Design review of a minibinder against a Caloramator DUF324 protein

A methionine, one of two lying a turn apart on the same helix, marked the site examined on the target, a DUF324 domain-containing protein from Caloramator. The binder was a helical miniprotein of 80 residues. All structures and binding changes described here were computational predictions, not experimental observations.

Target sequence: MVKKVYEIVIEIKTPFIISSGNIEGEMIDKATVKMNNKPFIPGSTLKGKVRDNLLMILKSKLNEDKAEELVSRLFGSKGYCPSKIYFTDLLPEEEKGTNVRYGVAIDRFRKVSKDKALYSFETADIGIYKGKVEAYIDEEIDLEELIMAFKMIDFIGGSKSRGCGRCKVDIREVKA

Starting binder sequence: DEKRRLRRLEKKVKRMSRRRLERELKRLIRQYRRLVENNASEEEKQEVLETIRIYLRAFVDRGSYNAKRFLQEFARVKRQ

The two are predicted to dock like this:
């Protein structure tokens, strides 16, 4: 196995939403995750997208069973195989906040709402978010294909159909 | 010879626009499909695969849009 450390830079081009579940006591229906009241990108979100992309790449070259085996050895699988790739959270490079937007949902069939059915969502600001990845990579995995799996990410978070979360991912090796 | 050809190709793709890379990728995937359908040698198929990898890497370096579609289409062709 080869140990590699990468710096990850994500340029968010449109506001994004990464929801963690219900937000008790808030009037916002869907809110992006925050750390110390600042928006961020959880490492787990990036890990999942890289895993899916690497699997797709490996399936183009290898037997599906072998591709799934290699991906599971790197990213882990439930119960039997611990992850060998570790993501930090990706934090904003500069001060960033969030914005609340409102959408209108009208139940035309029932017309039971006396007020318009409004839903609200809170997006994180665009710009640069940074983090690190430490990986212990099996020699059977081509490092250039792993890097390509990062670079193939073109959006993060939810509401892609509303144009949310468009991004560009850069990755570079960090000297030990 | 083969290594020199691949190095020359790598330099060539660095100068290509993303749109041209996309057109060449579509062409190369169709070529690979025909090789599979015609039971071409593994050597012929591998040569086209190596070319596809070089073009795809260059395409992804210029942006990620549509990269997944090319991989998905390629995976379908491989499964035939």
């Amino acid at each position: 196995m080869v140990k590699k450390v990468y710096e990850i830079v994500i340029e968010i081009k449109t506001p994004f939403i990464i929801s963690s579940g219900n937000i008790e006591g808030e009037m916002i229906d869907k809110a992006t995750v925050k750390m110390n009241n600042k928006p961020f990108i959880p490492g787990s979100t990036l890990k999942g997208k890289v895993r899916d992309n690497l699997l797709m790449i490996l399936k183009s070259k290898l037997n599906e069973d072998k591709a799934e085996e290699l991906v599971s050895r790197l990213f882990g699988s439930k119960g039997y195989c611990p992850s060998k790739i570790y993501f930090t959270d990706l934090l904003p490079e500069e001060e960033k906040g969030t914005n609340v937007r409102y959408g209108v949902a009208i139940d035309r069939f029932r017309k039971v709402s006396k007020d318009k059915a409004l839903y609200s969502f809170e997006t994180a600001d665009i710009g640069i978010y940074k983090g690190k990845v430490e990986a212990y990579i099996d020699e059977e995995i081509d490092l250039e294909e792993l890097i390509m799996a990062f670079k193939m990410i073109d959006f993060i978070g939810g509401s892609k159909s509303r144009g949310c979360g468009r991004c560009k991912v850069d990755i570079r090796e960090v000297k030990a | 010879d083969e290594k020199r050809r691949l190095r020359r190709l790598e330099k060539k793709v660095k100068r290509m626009s993303r749109r041209r890379l996309e057109r060449e990728l579509k062409r190369l995937i169709r070529q690979y499909r025909r090789l599979v359908e015609n039971n071409a040698s593994e050597e012929e198929k591998q040569e086209v695969l190596e070319t596809i990898r070089i073009y795809l890497r260059a395409f992804v370096d210029r942006g990620s849009y549509n990269a997944k579609r090319f991989l998905q289409e390629f995976a379908r062709v491989k499964r035939q």

Each mutant was made from, and compared with, the parent sequence, meaning the best binder up to that point. The first parent sequence was the starting design, which could not be placed on the target with confidence.

The first mutant combined K3E in helix 1 with D61L in helix 3, and its predicted affinity fell below that of the parent sequence. One mutation reversed a charge and the other replaced an acid with a hydrophobic side chain. Neither design had a reliable pose, so contacts could not explain the loss.

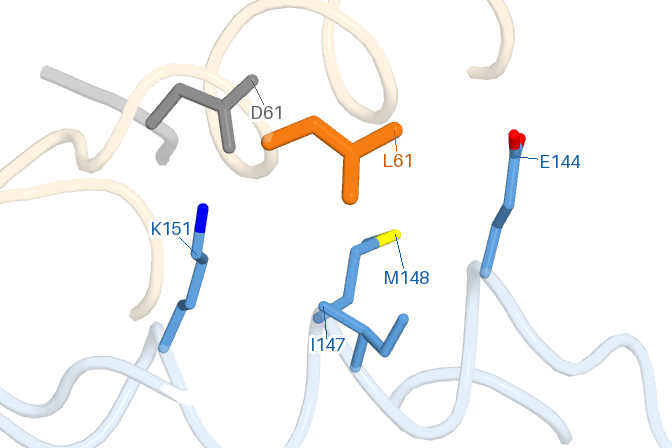
D61L near target E144, I147, M148 and K151, with the old side chain in gray, the new one in orange and target residues in blue. Dashes in these pictures mark polar contacts in a single prediction; the discussion ignores those that don't recur across predictions.

A67V, L71F and F74Y, all in helix 4, were predicted to impair binding. Each made a side chain larger, but the added bulk did not settle the binder in a defined position, and the mutations were dropped.

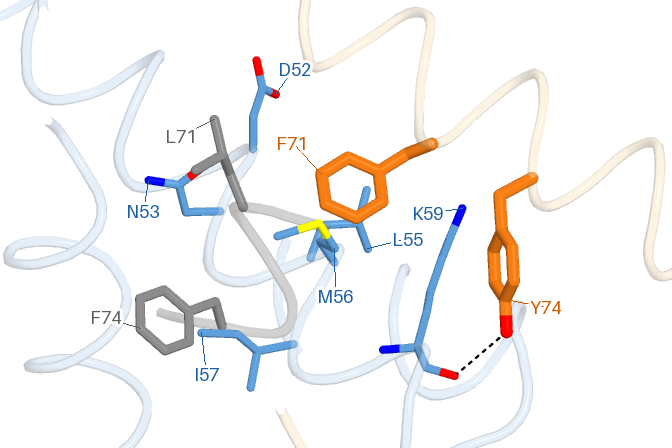
L71F and F74Y near target N53, M56, I57 and K59, with the old binder laid onto the new pose.

R53Q with R57N rendered the binder less potent in the prediction. Two arginines a turn apart on helix 3 became neutral amides. The placement remained uncertain, so no particular lost interaction could be blamed.

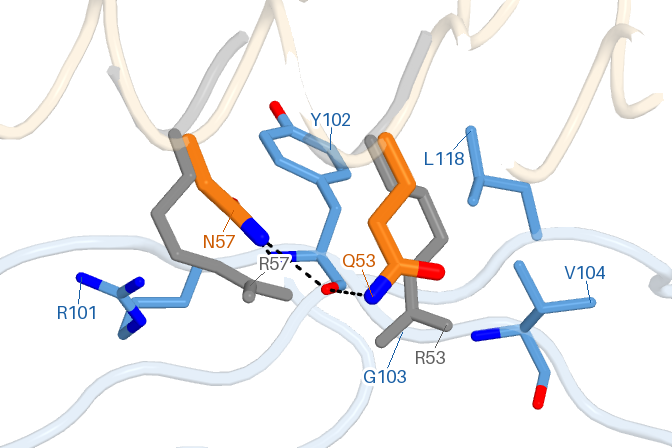
R53Q and R57N near target R101, Y102, V104 and L118, with the old binder laid onto the new pose.

The R53L and L56G mutant was also predicted to bind worse. Glycine may have destabilized helix 3, and this was the second unfavorable mutant to remove R53, but there was again no trustworthy interface to inspect. The starting design remained the parent sequence.

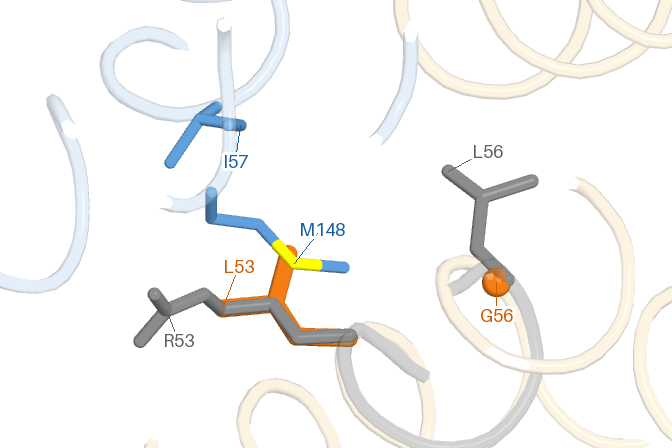
R53L and L56G near target I57 and M148, with the old binder laid onto the new pose.

In the N66G and A75I mutant, the modelled interaction was greatly strengthened. A well-defined pose appeared, with I75 on helix 4 resting against target M56, K59 and S60. G66, in the preceding loop, made no lasting contact with the target. Isoleucine plausibly supplied a hydrophobic anchor that alanine was too short to provide, while glycine may have eased the turn between the helices. Their contributions could not be separated, and both were carried forward.

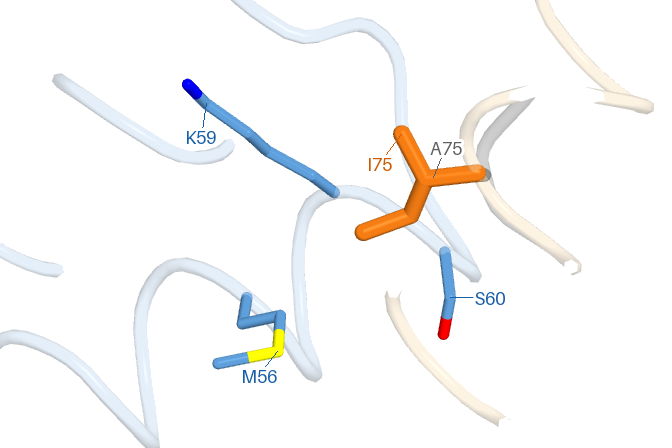
A75I with target M56, K59 and S60.

With V60L, S64G and K68F added, the binder was expected to bind far more loosely than the new parent sequence. L60 kept valine's contacts with target M148, K151 and M152. G64 exchanged packing against target M152 and D154 for a backbone hydrogen bond to target K151. F68 still touched target M56, reached M152 and removed a positive charge near target K49. Elsewhere, binder K78 lost its hydrogen bond to the backbone of target L62. This mix of gains and losses did not readily explain so large a drop.

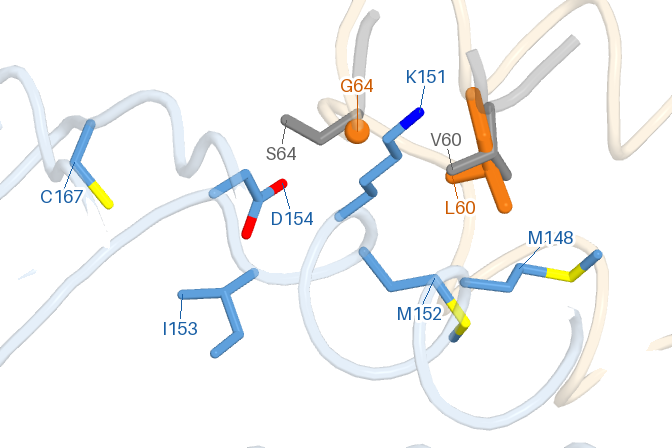
V60L and S64G with target M148, K151, M152 and D154.

For S64F with K78E, computed affinity diminished sharply. In the parent sequence, S64 lay against target M152 and D154, while K78 touched target S60 and hydrogen bonded to the backbone of target L62. The mutant had no dependable pose. Phenylalanine may have been too large for the loop position, and glutamate could not donate a hydrogen bond as lysine had.

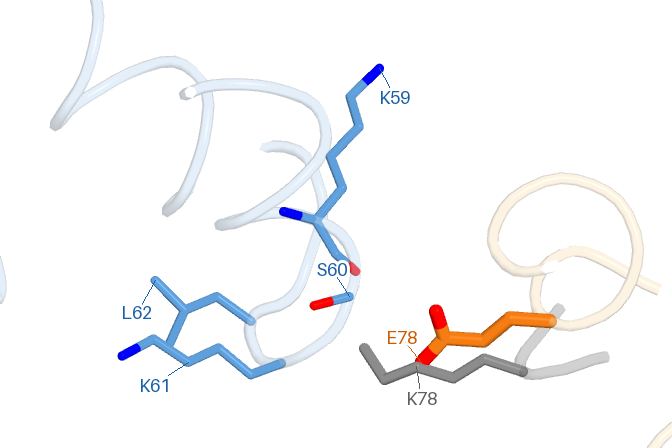
K78E with target K59, S60, K61 and L62.

V60A, I75K and R79N together were expected to impair binding severely, and the binder could no longer be placed reliably. Alanine shortened the side chain that had met target M148, K151 and M152, and lysine put a charge where I75 had packed beside target M56 and K59. Asparagine gave up a salt bridge to target E64, although it also removed a like charge near target K59. Weakening two hydrophobic contacts at once was a likely cause.

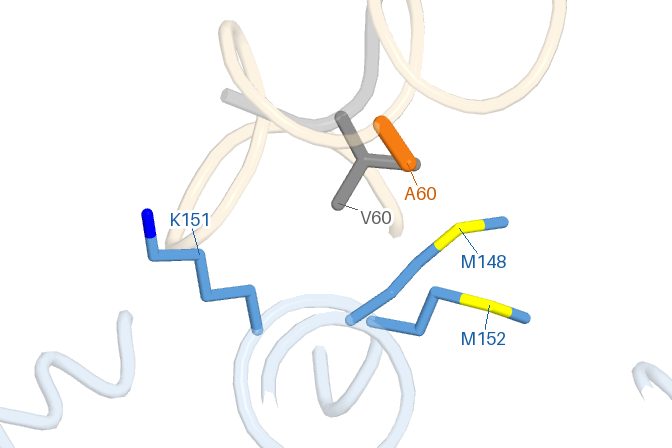
V60A with target M148, K151 and M152, the mutant laid onto the earlier design's pose.

L56I with R57P left the binder far less potent in the model. Both positions still touched target M148, but position 57 lost its contact with target E144. A new hydrogen bond from binder K78 to the backbone of target S60 did not compensate. Proline, lacking the amide hydrogen that a helix needs, may have strained helix 3.

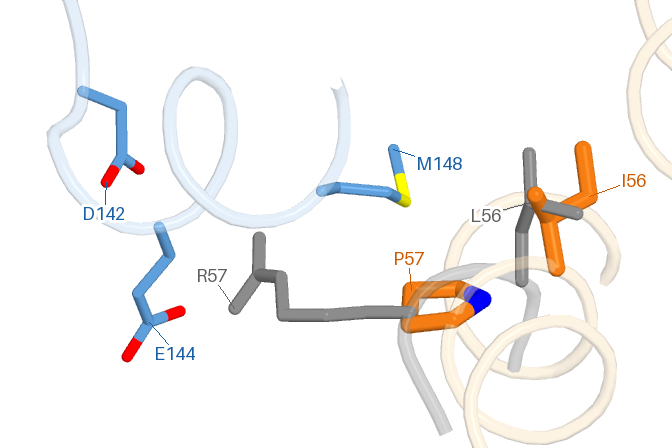
R57P and L56I with target D142, E144 and M148.

The L56V, R57H and K78R mutant was predicted to bind much worse, and its pose became uncertain. Valine and histidine may have lacked the reach of L56 and R57, which had both met target M148, with R57 also touching target E144. K78R kept the charge beside target S60 and L62 but changed its shape, and could also have contributed.

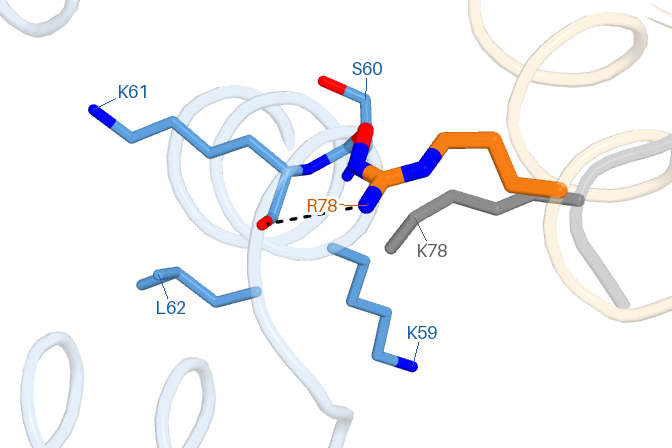
K78R with target K59, S60, K61 and L62.

In the V60M, S64Q and F74Y mutant, the computed interaction was greatly weakened. All three mutations enlarged residues already in contact: V60 with target M148, K151 and M152, S64 with target M152 and D154, and F74 with target S60. Crowding was a reasonable guess, but no credible pose remained in which to check it.

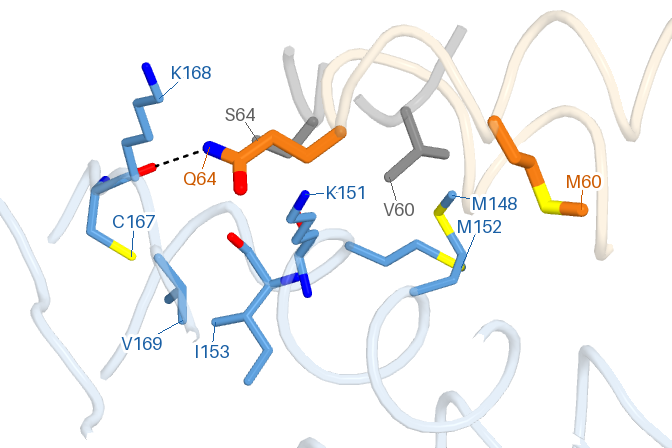
S64Q and V60M with target M148, K151, M152 and K168.

Given V60M and R79Y, the binder was expected to hold the target more loosely. Y79 traded the salt bridge with target E64 and the like charge near target K59 for packing against both, plus hydrogen bonds to the target backbone at K59, L62 and E64. However, M60 touched only target M148, losing K151 and M152, and binder L56 lost its own contact with M148. The poorer packing along helix 3 seemed to outweigh whatever tyrosine added.

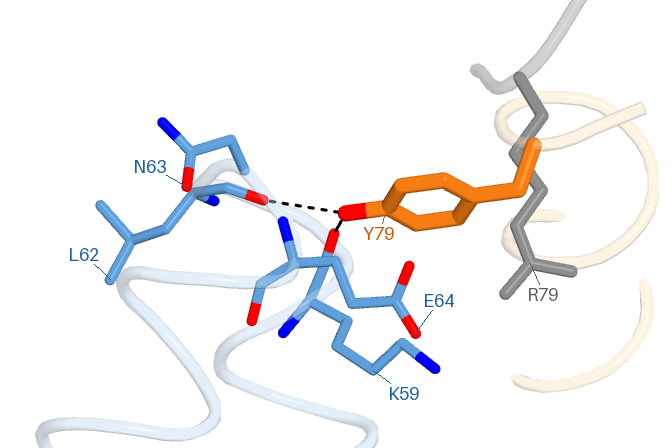
R79Y with target K59, L62, N63 and E64.

With L56K and R57W, predicted affinity stayed about level with the parent sequence. The binder adopted a different pose, in which neither position met target M148. K56 lay against target N53 and M152 and formed a salt bridge with target D154, which W57 only grazed. The new contacts apparently made up for the old ones without surpassing them, and the parent sequence was kept.

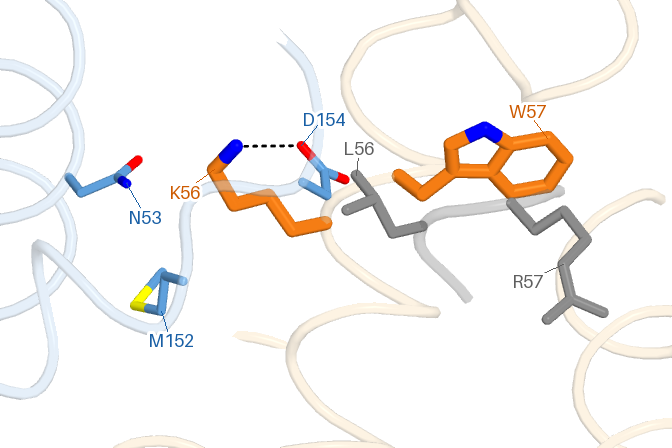
L56K and R57W near target N53, M152 and D154, with the old binder laid onto the new pose.

V60I, D61L and L71M together were predicted to improve binding. L61 gave up aspartate's salt bridge to target K151 but packed against target E144, I147 and M148, and its backbone hydrogen bonded to K151. I60 stayed on target M148 and M152, and M71 kept leucine's contacts with target M56, I57 and M152. Binder R57 gained a salt bridge to target D142, while binder L56 and S64 lost their packing.

Wider hydrophobic coverage around target M148 was a plausible explanation, though no mutation was tested alone. D61L had also been part of the unfavorable first mutant, so any benefit may have depended on an established pose or on its companions. All three mutations joined the parent sequence.

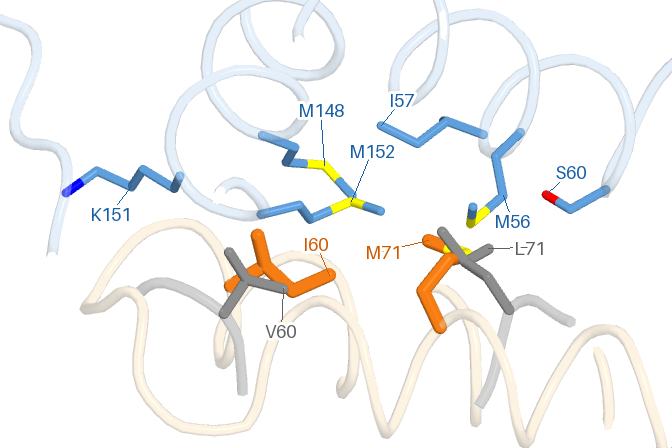
L71M and V60I with target M56, I57, M148 and M152.

R53D with A67H made the modelled binder much less potent. D53 replaced arginine's hydrogen bond to the backbone of target S60 with a salt bridge to target K61. H67 kept alanine's contact with target M152 and added hydrogen bonds to the target backbone at K151 and M152. These apparent gains did not explain the result. Binder R57 now lay near the like charge of target K61, which may have hurt, as might burying a polar ring against methionine.

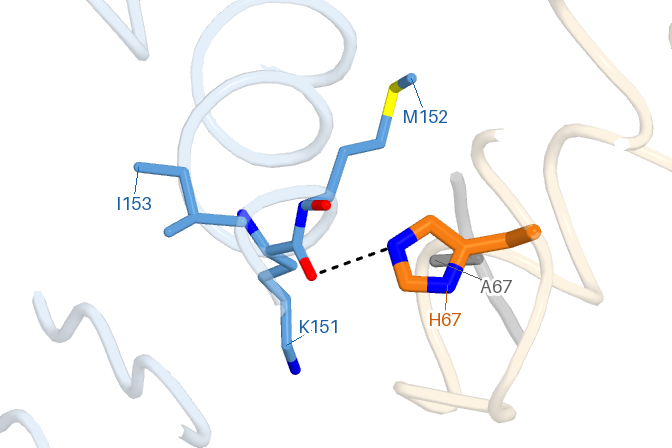
A67H with target K151, M152 and I153.

The E37R and K78Q mutant was predicted to bind better. K78 had by then only rested against target S60, whereas Q78 hydrogen bonded to that residue's backbone. A neutral donor may have suited a spot flanked by target K59 and K61. Position 37, on helix 2, made no persistent target contact before or after, but an indirect effect of its charge reversal could not be excluded. Both mutations were kept.

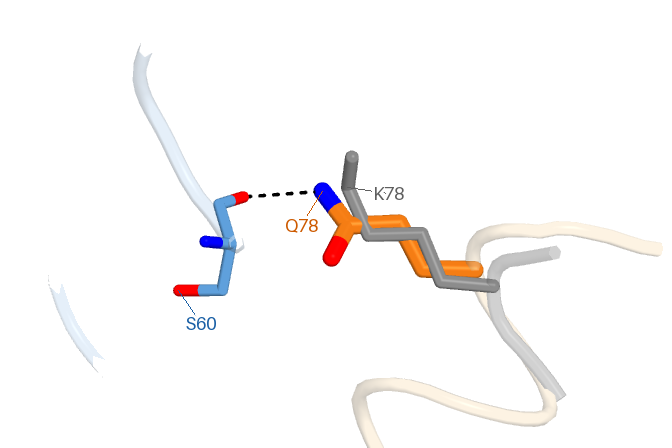
K78Q with target S60.

In the Y65Q and K68R mutant, the predicted interaction was weakened. R68 preserved lysine's hydrogen bond to target N53 and its contact with target M152, and also reached target M56. Q65 brushed target R166, where tyrosine had made no stable contact. The backbone of binder L61 regained a hydrogen bond to target K151 that was absent in the parent sequence, but binder A67 came away from target M152. That loss may have mattered, although the contacts gave no clear answer, and the mutant was set aside.

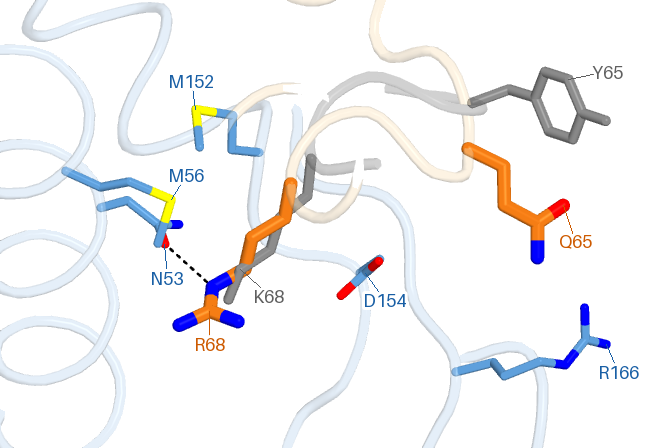
K68R and Y65Q with target N53, M56, M152 and R166.

The best design overall therefore carried E37R, V60I, D61L, N66G, L71M, A75I and K78Q. It had a confidently modelled interface and was predicted to bind far better than the starting design.

Final binder sequence: DEKRRLRRLEKKVKRMSRRRLERELKRLIRQYRRLVRNNASEEEKQEVLETIRIYLRAFILRGSYGAKRFMQEFIRVQRQ

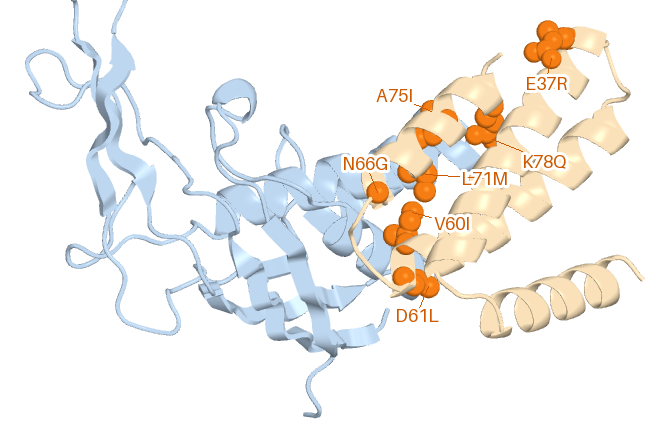
The whole final complex, with the target in pale blue, the binder in pale orange and side chains that differ from the start as orange spheres.

Taken together, the predictions favored a binder that covered target M56, M148 and M152 with moderately sized hydrophobic side chains from two helices. On helix 3, I60 spanned target M148 and M152, and L61 extended the patch to target E144 and I147. Position 60 appeared to prefer beta-branched valine or isoleucine, since mutants containing alanine, leucine or methionine there all fared worse. On helix 4, the small A67 sat against target M152, M71 bridged target M56 and M152, Q72 touched target M56, and I75 covered target M56 and S60. Glycine at loop position 66 accompanied I75 in the largest gain.

Around that core, the favored side chains were long and polar. Binder R57 formed salt bridges with target D142, E144 and E145, and binder K68 hydrogen bonded to target N53. Binder R53 and Q78 both hydrogen bonded to the backbone of target S60.

The predictions disfavored mutants with proline or glycine inside helix 3, a lysine at 75, an acid at 53 or 78, or larger residues at 64 and 67. Extra hydrogen bonds alone did not reliably signal better predicted binding. Because every mutant changed at least two residues, these preferences remained inferences from combinations, and they pointed to preserving the close fit over the three target methionines before adding polar contacts at the rim.